User: The target is a late competence development ComFB family protein from Aneurinibacillus.
Target sequence: MSVINAMENVVKHYFSEFEERQYLKCNCEHCKNDILAIALNQLPSKYVSTAIGEVYMKTLMMDKQVESDVLKEITNAAMIVEKNPHHN
Starting nanobody: QVQLVESGGGLVQAGGSLRLSCGASGTIDEIFIMGWYRQASGKQRELVASIDIYGNSKYADSVKGRFTISRDNAKNTVYLQMNSLKPEDTAVYYCKAYLRDYGEVLDYWGQGTQVTVSS

In silico complex, binder last:
Amino acid sequence: MSVINAMENVVKHYFSEFEERQYLKCNCEHCKNDILAIALNQLPSKYVSTAIGEVYMKTLMMDKQVESDVLKEITNAAMIVEKNPHHN
Amino acid sequence: QVQLVESGGGLVQAGGSLRLSCGASGTIDEIFIMGWYRQASGKQRELVASIDIYGNSKYADSVKGRFTISRDNAKNTVYLQMNSLKPEDTAVYYCKAYLRDYGEVLDYWGQGTQVTVSS
Repeated sequence: MSVINAMENVVKHYFSEFEERQYLKCNCEHCKNDILAIALNQLPSKYVSTAIGEVYMKTLMMDKQVESDVLKEITNAAMIVEKNPHHN
Repeated sequence: QVQLVESGGGLVQAGGSLRLSCGASGTIDEIFIMGWYRQASGKQRELVASIDIYGNSKYADSVKGRFTISRDNAKNTVYLQMNSLKPEDTAVYYCKAYLRDYGEVLDYWGQGTQVTVSS
């Protein structure tokens, strides 16, 4: 039996697209993980079973409001991390 | 289809001020980041300032304290107030926006506006 947070997968998807747009000053794994953590902590969890997780994640990614909420928090998190980077 | 239109460029003496505007027009669902880049002759384009949807801003070190970015959400417009201008600020200034247009999230660039600072 397995339960996952579908929002983690959605955020990771939009973050990978955000990375390609050269808005990040630092691309190290520590800074990227800090961005993901800050963004996820500002977004509602969407726990589902793994049996329906992929379908539910795709449904979330079709929702314009979910996309907007995720991108807002990713961009905000990126600016926070840039001001206080934790490299290593 | 989205267009970014810059205005406010021109010739100014060193120590002077200019205010650039960039309006985004077209069918726009949401703008996540707007900002200004500049390219001096023979150099690479560099970030000058950007502002996100929450109003958080960042600046290149070379312009901190002299330039201020601001945003009018009702007009989908971003401004760059440039004070204490130096000849080194001479460049073409480009507006860039990261936005959602018809459900797709894309980067858009303006055509640029010339800023010339004479000594």

Advisor: All structures and binding effects here are computed predictions, not measurements.

User: Round 1 changes the nanobody, numbered sequentially, with I33E and S50P. I33 packs against target F18, Y23 and T75, while S50 grazes M79. Can I order this without losing binding?

Advisor: No, predicted binding drops. No reliable pose emerges. Charge against an aromatic patch could be responsible, as could proline distorting CDR2.

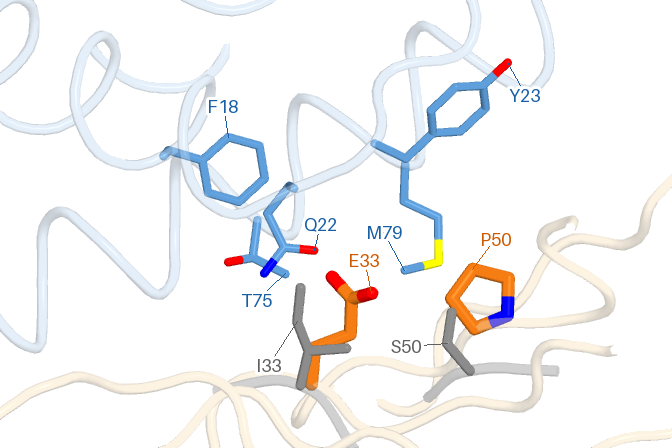
I33E and S50P near target F18, Y23, T75 and M79, with old side chains gray, new ones orange and target residues blue. Only one of the repeated predictions is pictured each time, with dashes for its possible hydrogen bonds; only those that persist from model to model count as bonds in the text.

User: Verdict on D52N? In CDR2, D52 rests on target M79.

Advisor: Predicted beneficial, so this becomes the working design. N52 keeps M79 and adds a hydrogen bond to target N76, probably helped by the amide's ability to donate one.

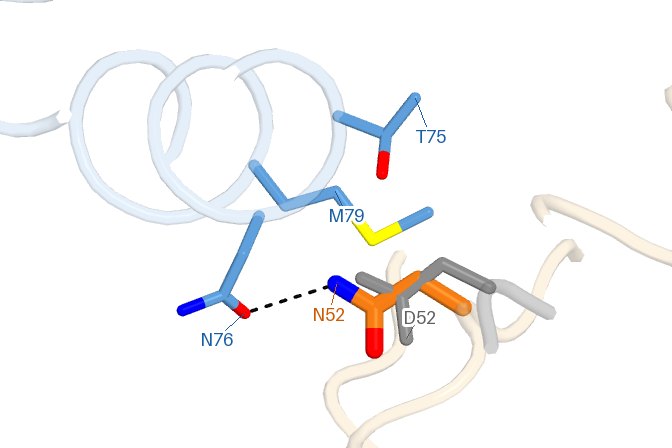
D52N beside target T75, N76 and M79.

User: E30 hydrogen-bonds to target S68 and forms a salt bridge with K72; N56 hydrogen-bonds to target N76. Do E30I and N56S increase, decrease or preserve binding?

Advisor: Predicted binding increases greatly, and both carry forward. The new residues only brush the target, while nanobody R100 gains packing against target K64. These contacts don't explain so large a gain.

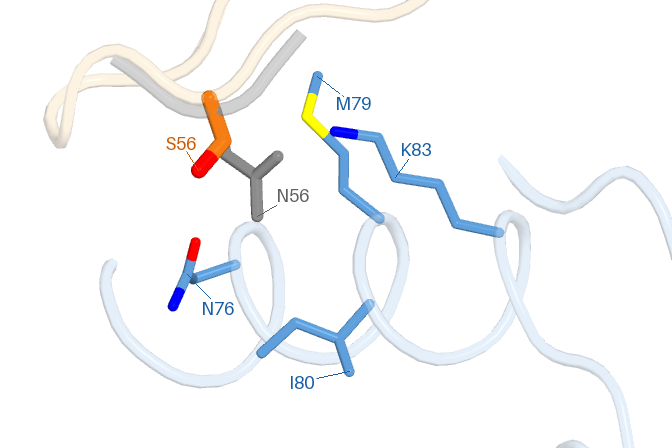
N56S near target N76, M79, I80 and K83.

User: Can I safely order I33K with V105W? I33 sits on target F18, Y23 and T75. In CDR3, V105 touches target L71, and its backbone hydrogen-bonds to R21.

Advisor: No, expected binding falls sharply. The model finds no dependable pose. Lysine may suit the aromatic patch poorly, or tryptophan may be too bulky.

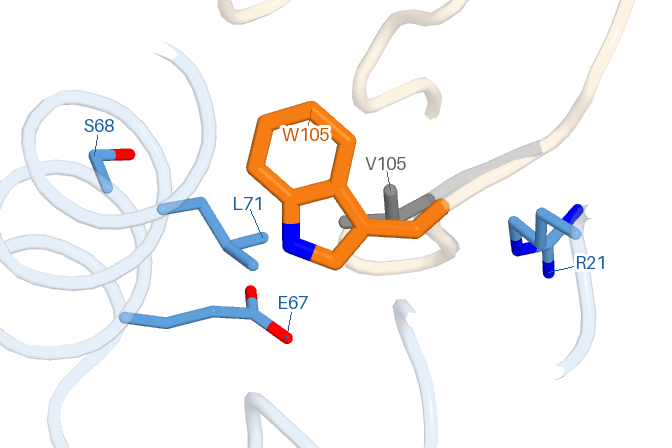
V105W overlaid on the earlier pose, near target R21, E67, S68 and L71.

User: Verdict on I53F with Y102D? I53 packs against target K72, and Y102's backbone hydrogen-bonds to target K64.

Advisor: Beneficial in the model, and both join the working design. F53 stays on K72, while D102 only skims K64. The ring may cover lysine's hydrocarbon stem better, though neither change is isolated.

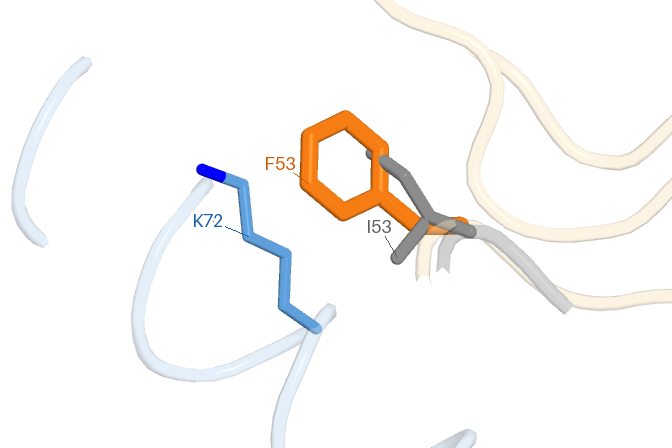
I53F beside target K72.

User: F32, in CDR1, lies against target S68, L71 and K72. R100 touches target K64, pairs with E67 and hydrogen-bonds to S68. How would you classify F32K with R100E?

Advisor: A large predicted decrease. No trustworthy pose results. Both plausibly introduce repulsion: lysine near target K72, glutamate near target E67.

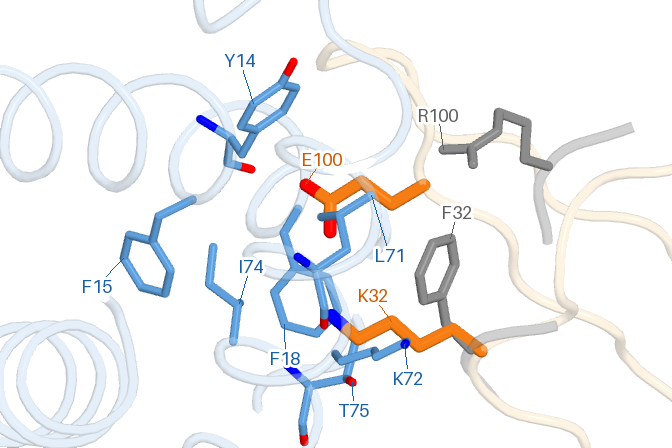
F32K and R100E overlaid on the earlier pose, with target F18, L71, K72 and T75.

User: Can I order F32I alone, replacing that ring on target S68, L71 and K72, and keep binding?

Advisor: No, modeled binding drops. I32 touches L71 and T75 but leaves S68 and K72. Nanobody Y98 loses target F18 and T75, although D102 gains a backbone hydrogen bond to target K64. Phenylalanine's shape seems to matter beyond its hydrophobicity.

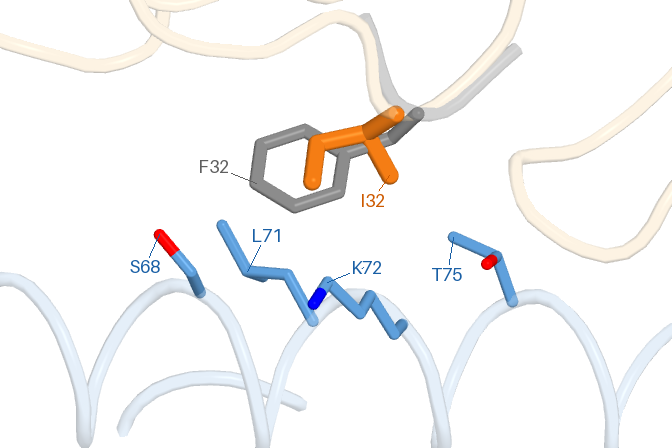
F32I among target S68, L71, K72 and T75.

User: Verdict on N52T with F53P? N52 hydrogen-bonds to target N76 and touches M79; F53 covers target K72.

Advisor: Strongly detrimental, as predicted here. T52 preserves both contacts and nanobody S56 gains target M79, but P53 makes no lasting contact. Lost K72 packing or a distorted loop may be the cost.

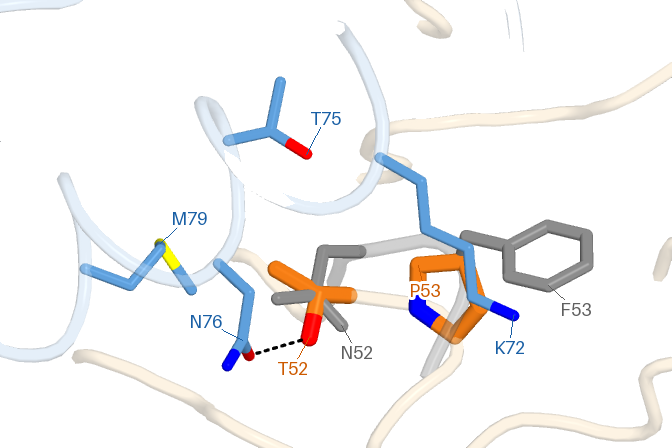
N52T and F53P near target K72, N76 and M79.

User: Which way does binding move with F53N and Y98W? F53 rests on target K72, and Y98, in CDR3, on target F18, R21, Y23 and T75.

Advisor: Far down, by prediction. N53 still touches K72, and W98 trades Y23 for Q22 and L71. Nanobody K58 loses packing on target M79, and nanobody D107 on target Y23. The larger ring may unsettle its neighbors, though N53 could contribute.

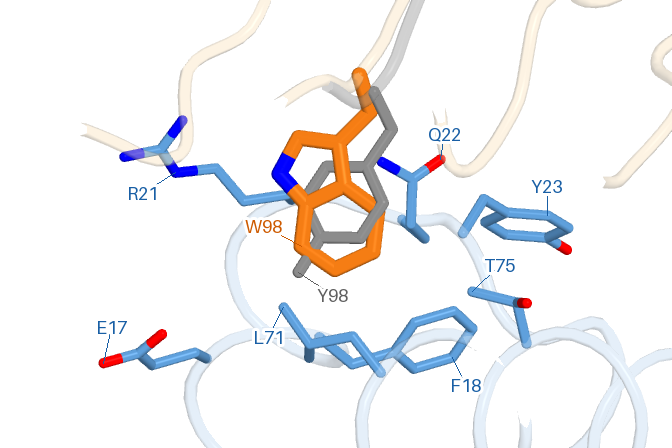
Y98W near target F18, R21, Q22, Y23 and L71.

User: Is F53N with Y98K safe to order? The same two rings go, from target K72 and from the F18, R21, Y23 and T75 patch.

Advisor: No, binding is expected to fall steeply. There is no convincing pose. Since N53 allowed one alongside W98, lysine is the likelier disruptor, removing aromatic packing and putting positive charge near target R21.

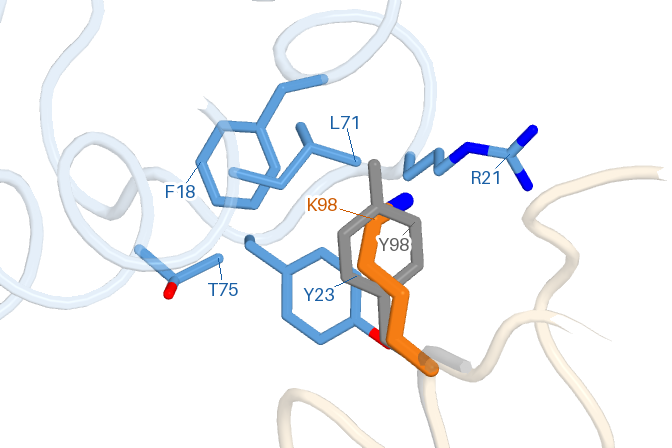
Y98K overlaid on the earlier pose, near target F18, R21 and Y23.

User: Verdict on N52D with V105P? N52 contacts target N76 and M79. V105 touches target E67 and L71, with a backbone hydrogen bond to R21.

Advisor: Very detrimental in the prediction. The pose becomes uncertain. The starting design accommodates D52, so I suspect proline, which could disrupt the backbone bond to R21.

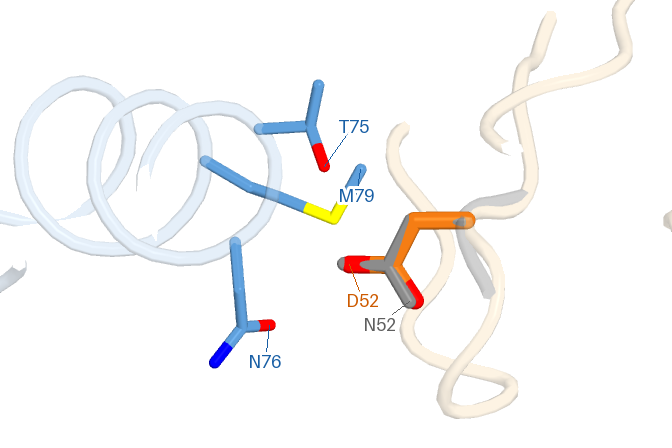
N52D overlaid on the earlier pose, beside target T75, N76 and M79.

User: Y54, in CDR2, packs against target K72, E73 and N76 and hydrogen-bonds to E73. How does Y54E affect binding?

Advisor: Computed binding decreases greatly. E54 keeps only the N76 packing and sits close to negatively charged E73, while nanobody N52 loses its hydrogen bond to N76. Lost ring packing and repulsion probably both hurt.

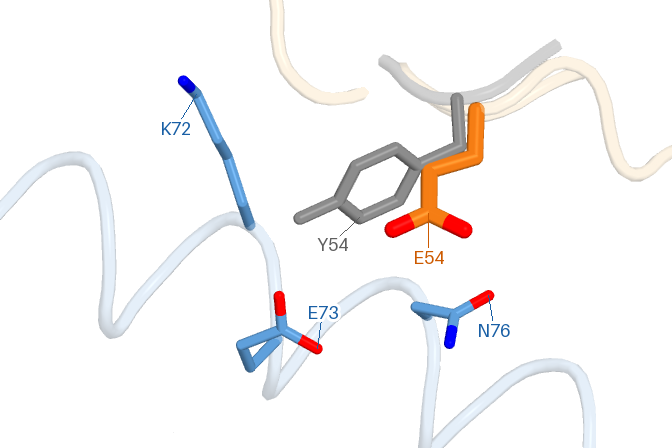
Y54E near target K72, E73 and N76.

User: Can I order F32W with D107N without worry? F32 contacts target S68, L71 and K72. D107, in CDR3, forms a salt bridge with target R21 and both touches and hydrogen-bonds to Y23.

Advisor: No, predicted binding drops substantially. No pose is well supported. Tryptophan may crowd the helix, and neutral asparagine cannot form the salt bridge; either could account for it.

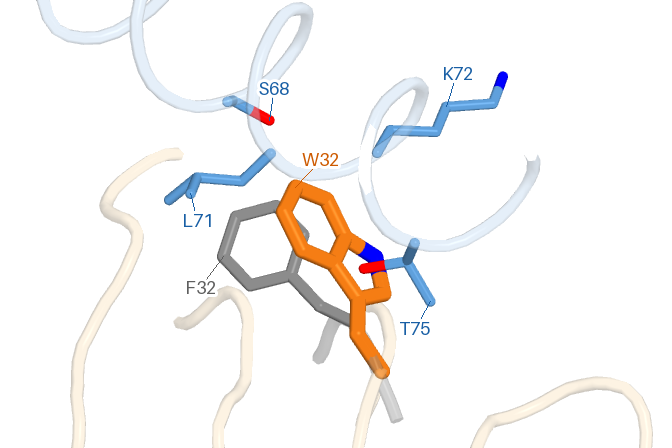
F32W among target S68, L71, K72 and T75.

User: Verdict on S50Y with Y54H? S50 hardly reaches target M79, while Y54 spans target K72, E73 and N76.

Advisor: Predicted to be highly detrimental. Y50 packs against target Y23 and M79, but H54 retains only N76. Nanobody Y98 and R100 add contacts, while K58 and D107 lose some packing. The gains apparently cannot replace Y54, or Y50 crowds its neighbors.

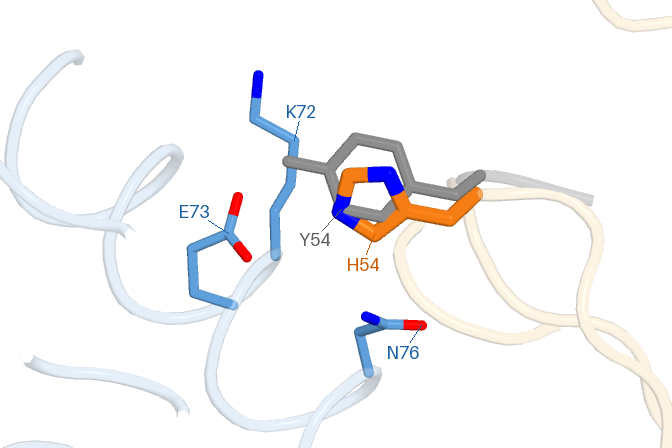
Y54H near target K72, E73 and N76.

User: How would you classify N52D with D102K? N52 bonds to target N76 and touches M79; D102 just grazes target K64.

Advisor: Decreased, in the model. D52 keeps both contacts and also packs on N76, K102 has no stable partner, and nanobody K58 loses target M79. The drop fits round 2's preference for asparagine, though lysine near target K64 may also hurt.

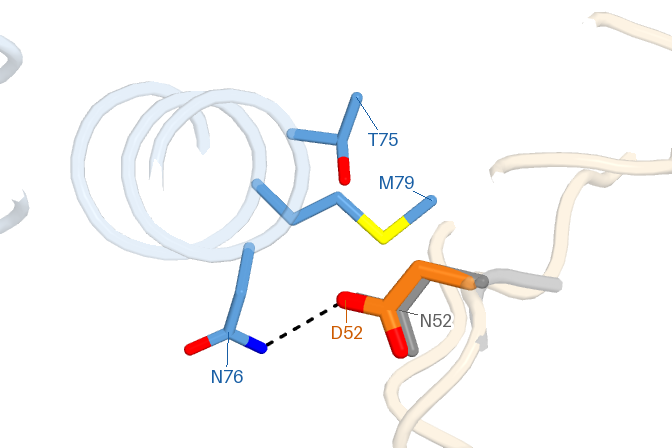
N52D beside target T75, N76 and M79.

User: Can I order F32L with D107W and retain binding? F32 packs on target S68, L71 and K72, and D107 engages target R21 and Y23.

Advisor: No, expect a large loss. The modeled pose is unreliable. Leucine may fill the site poorly, while tryptophan removes R21's charge partner and adds bulk.

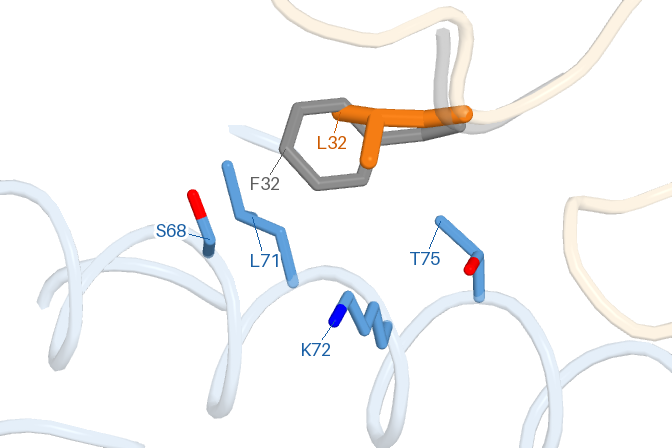
F32L overlaid on the earlier pose, near target S68, L71, K72 and T75.

User: Verdict on Y54R with K58H? Y54 covers target K72, E73 and N76. K58 packs against target M79 and E82, forming a salt bridge with E82.

Advisor: Markedly detrimental, by prediction. R54 forms a salt bridge with E73 and touches N76 but loses K72. H58 only brushes target K25 and E82. The new charge pair seemingly cannot offset losing both the ring and the old salt bridge.

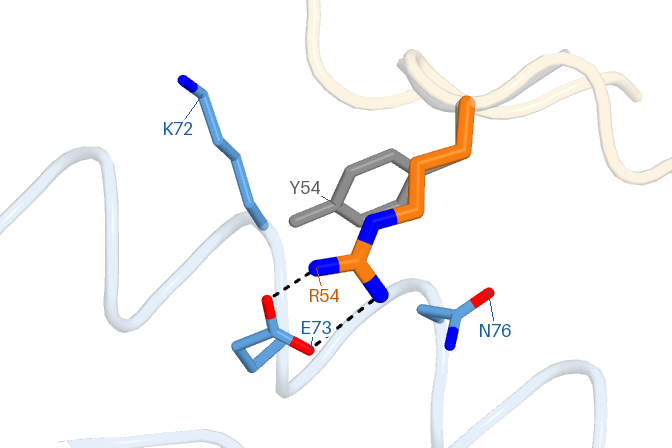
Y54R near target K72, E73 and N76.

User: Which design is best overall?

Advisor: The working design from round 5, carrying E30I, D52N, I53F, N56S and Y102D. Its modeled interface is confident, and it is predicted to bind far better than the start.
Final sequence: QVQLVESGGGLVQAGGSLRLSCGASGTIDIIFIMGWYRQASGKQRELVASINFYGSSKYADSVKGRFTISRDNAKNTVYLQMNSLKPEDTAVYYCKAYLRDDGEVLDYWGQGTQVTVSS

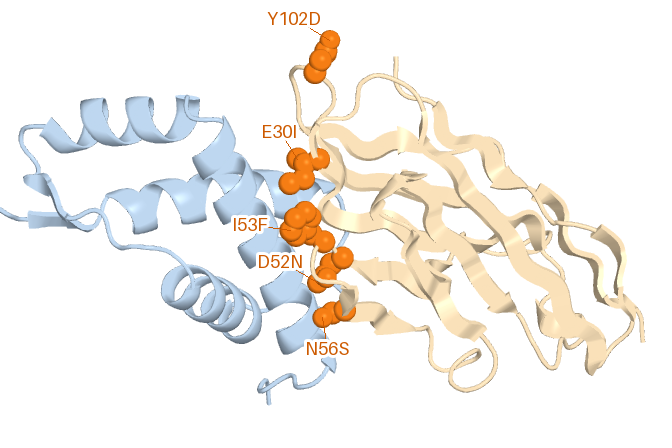
The final complex, with the target pale blue, the nanobody pale orange and side chains differing from the start as orange spheres.

User: What does this target want from a binder?

Advisor: The predictions favor hydrophobic and aromatic packing along the target helix running from K64 to K83. Nanobody F32 covers target S68, L71 and K72, F53 rests on K72, and Y54 spans K72, E73 and N76. At nanobody position 52, neutral asparagine is preferred to aspartate beside target N76. Nanobody I33 and Y98 cover the target's F18, Y23 and T75 patch, while compact V105 offers its backbone to target R21.

Around this packing, the favored design pairs nanobody R100 with target E67, D107 with target R21, and K58 with target E82. The starting salt bridge from nanobody position 30 appears dispensable.

The predictions disfavor charges at nanobody positions 32, 33, 54 and 98, prolines at 50, 53 and 105, and tryptophans at 32, 98, 105 and 107. Most of that evidence comes from paired changes; the clearest single-change results support keeping F32, N52 and Y54.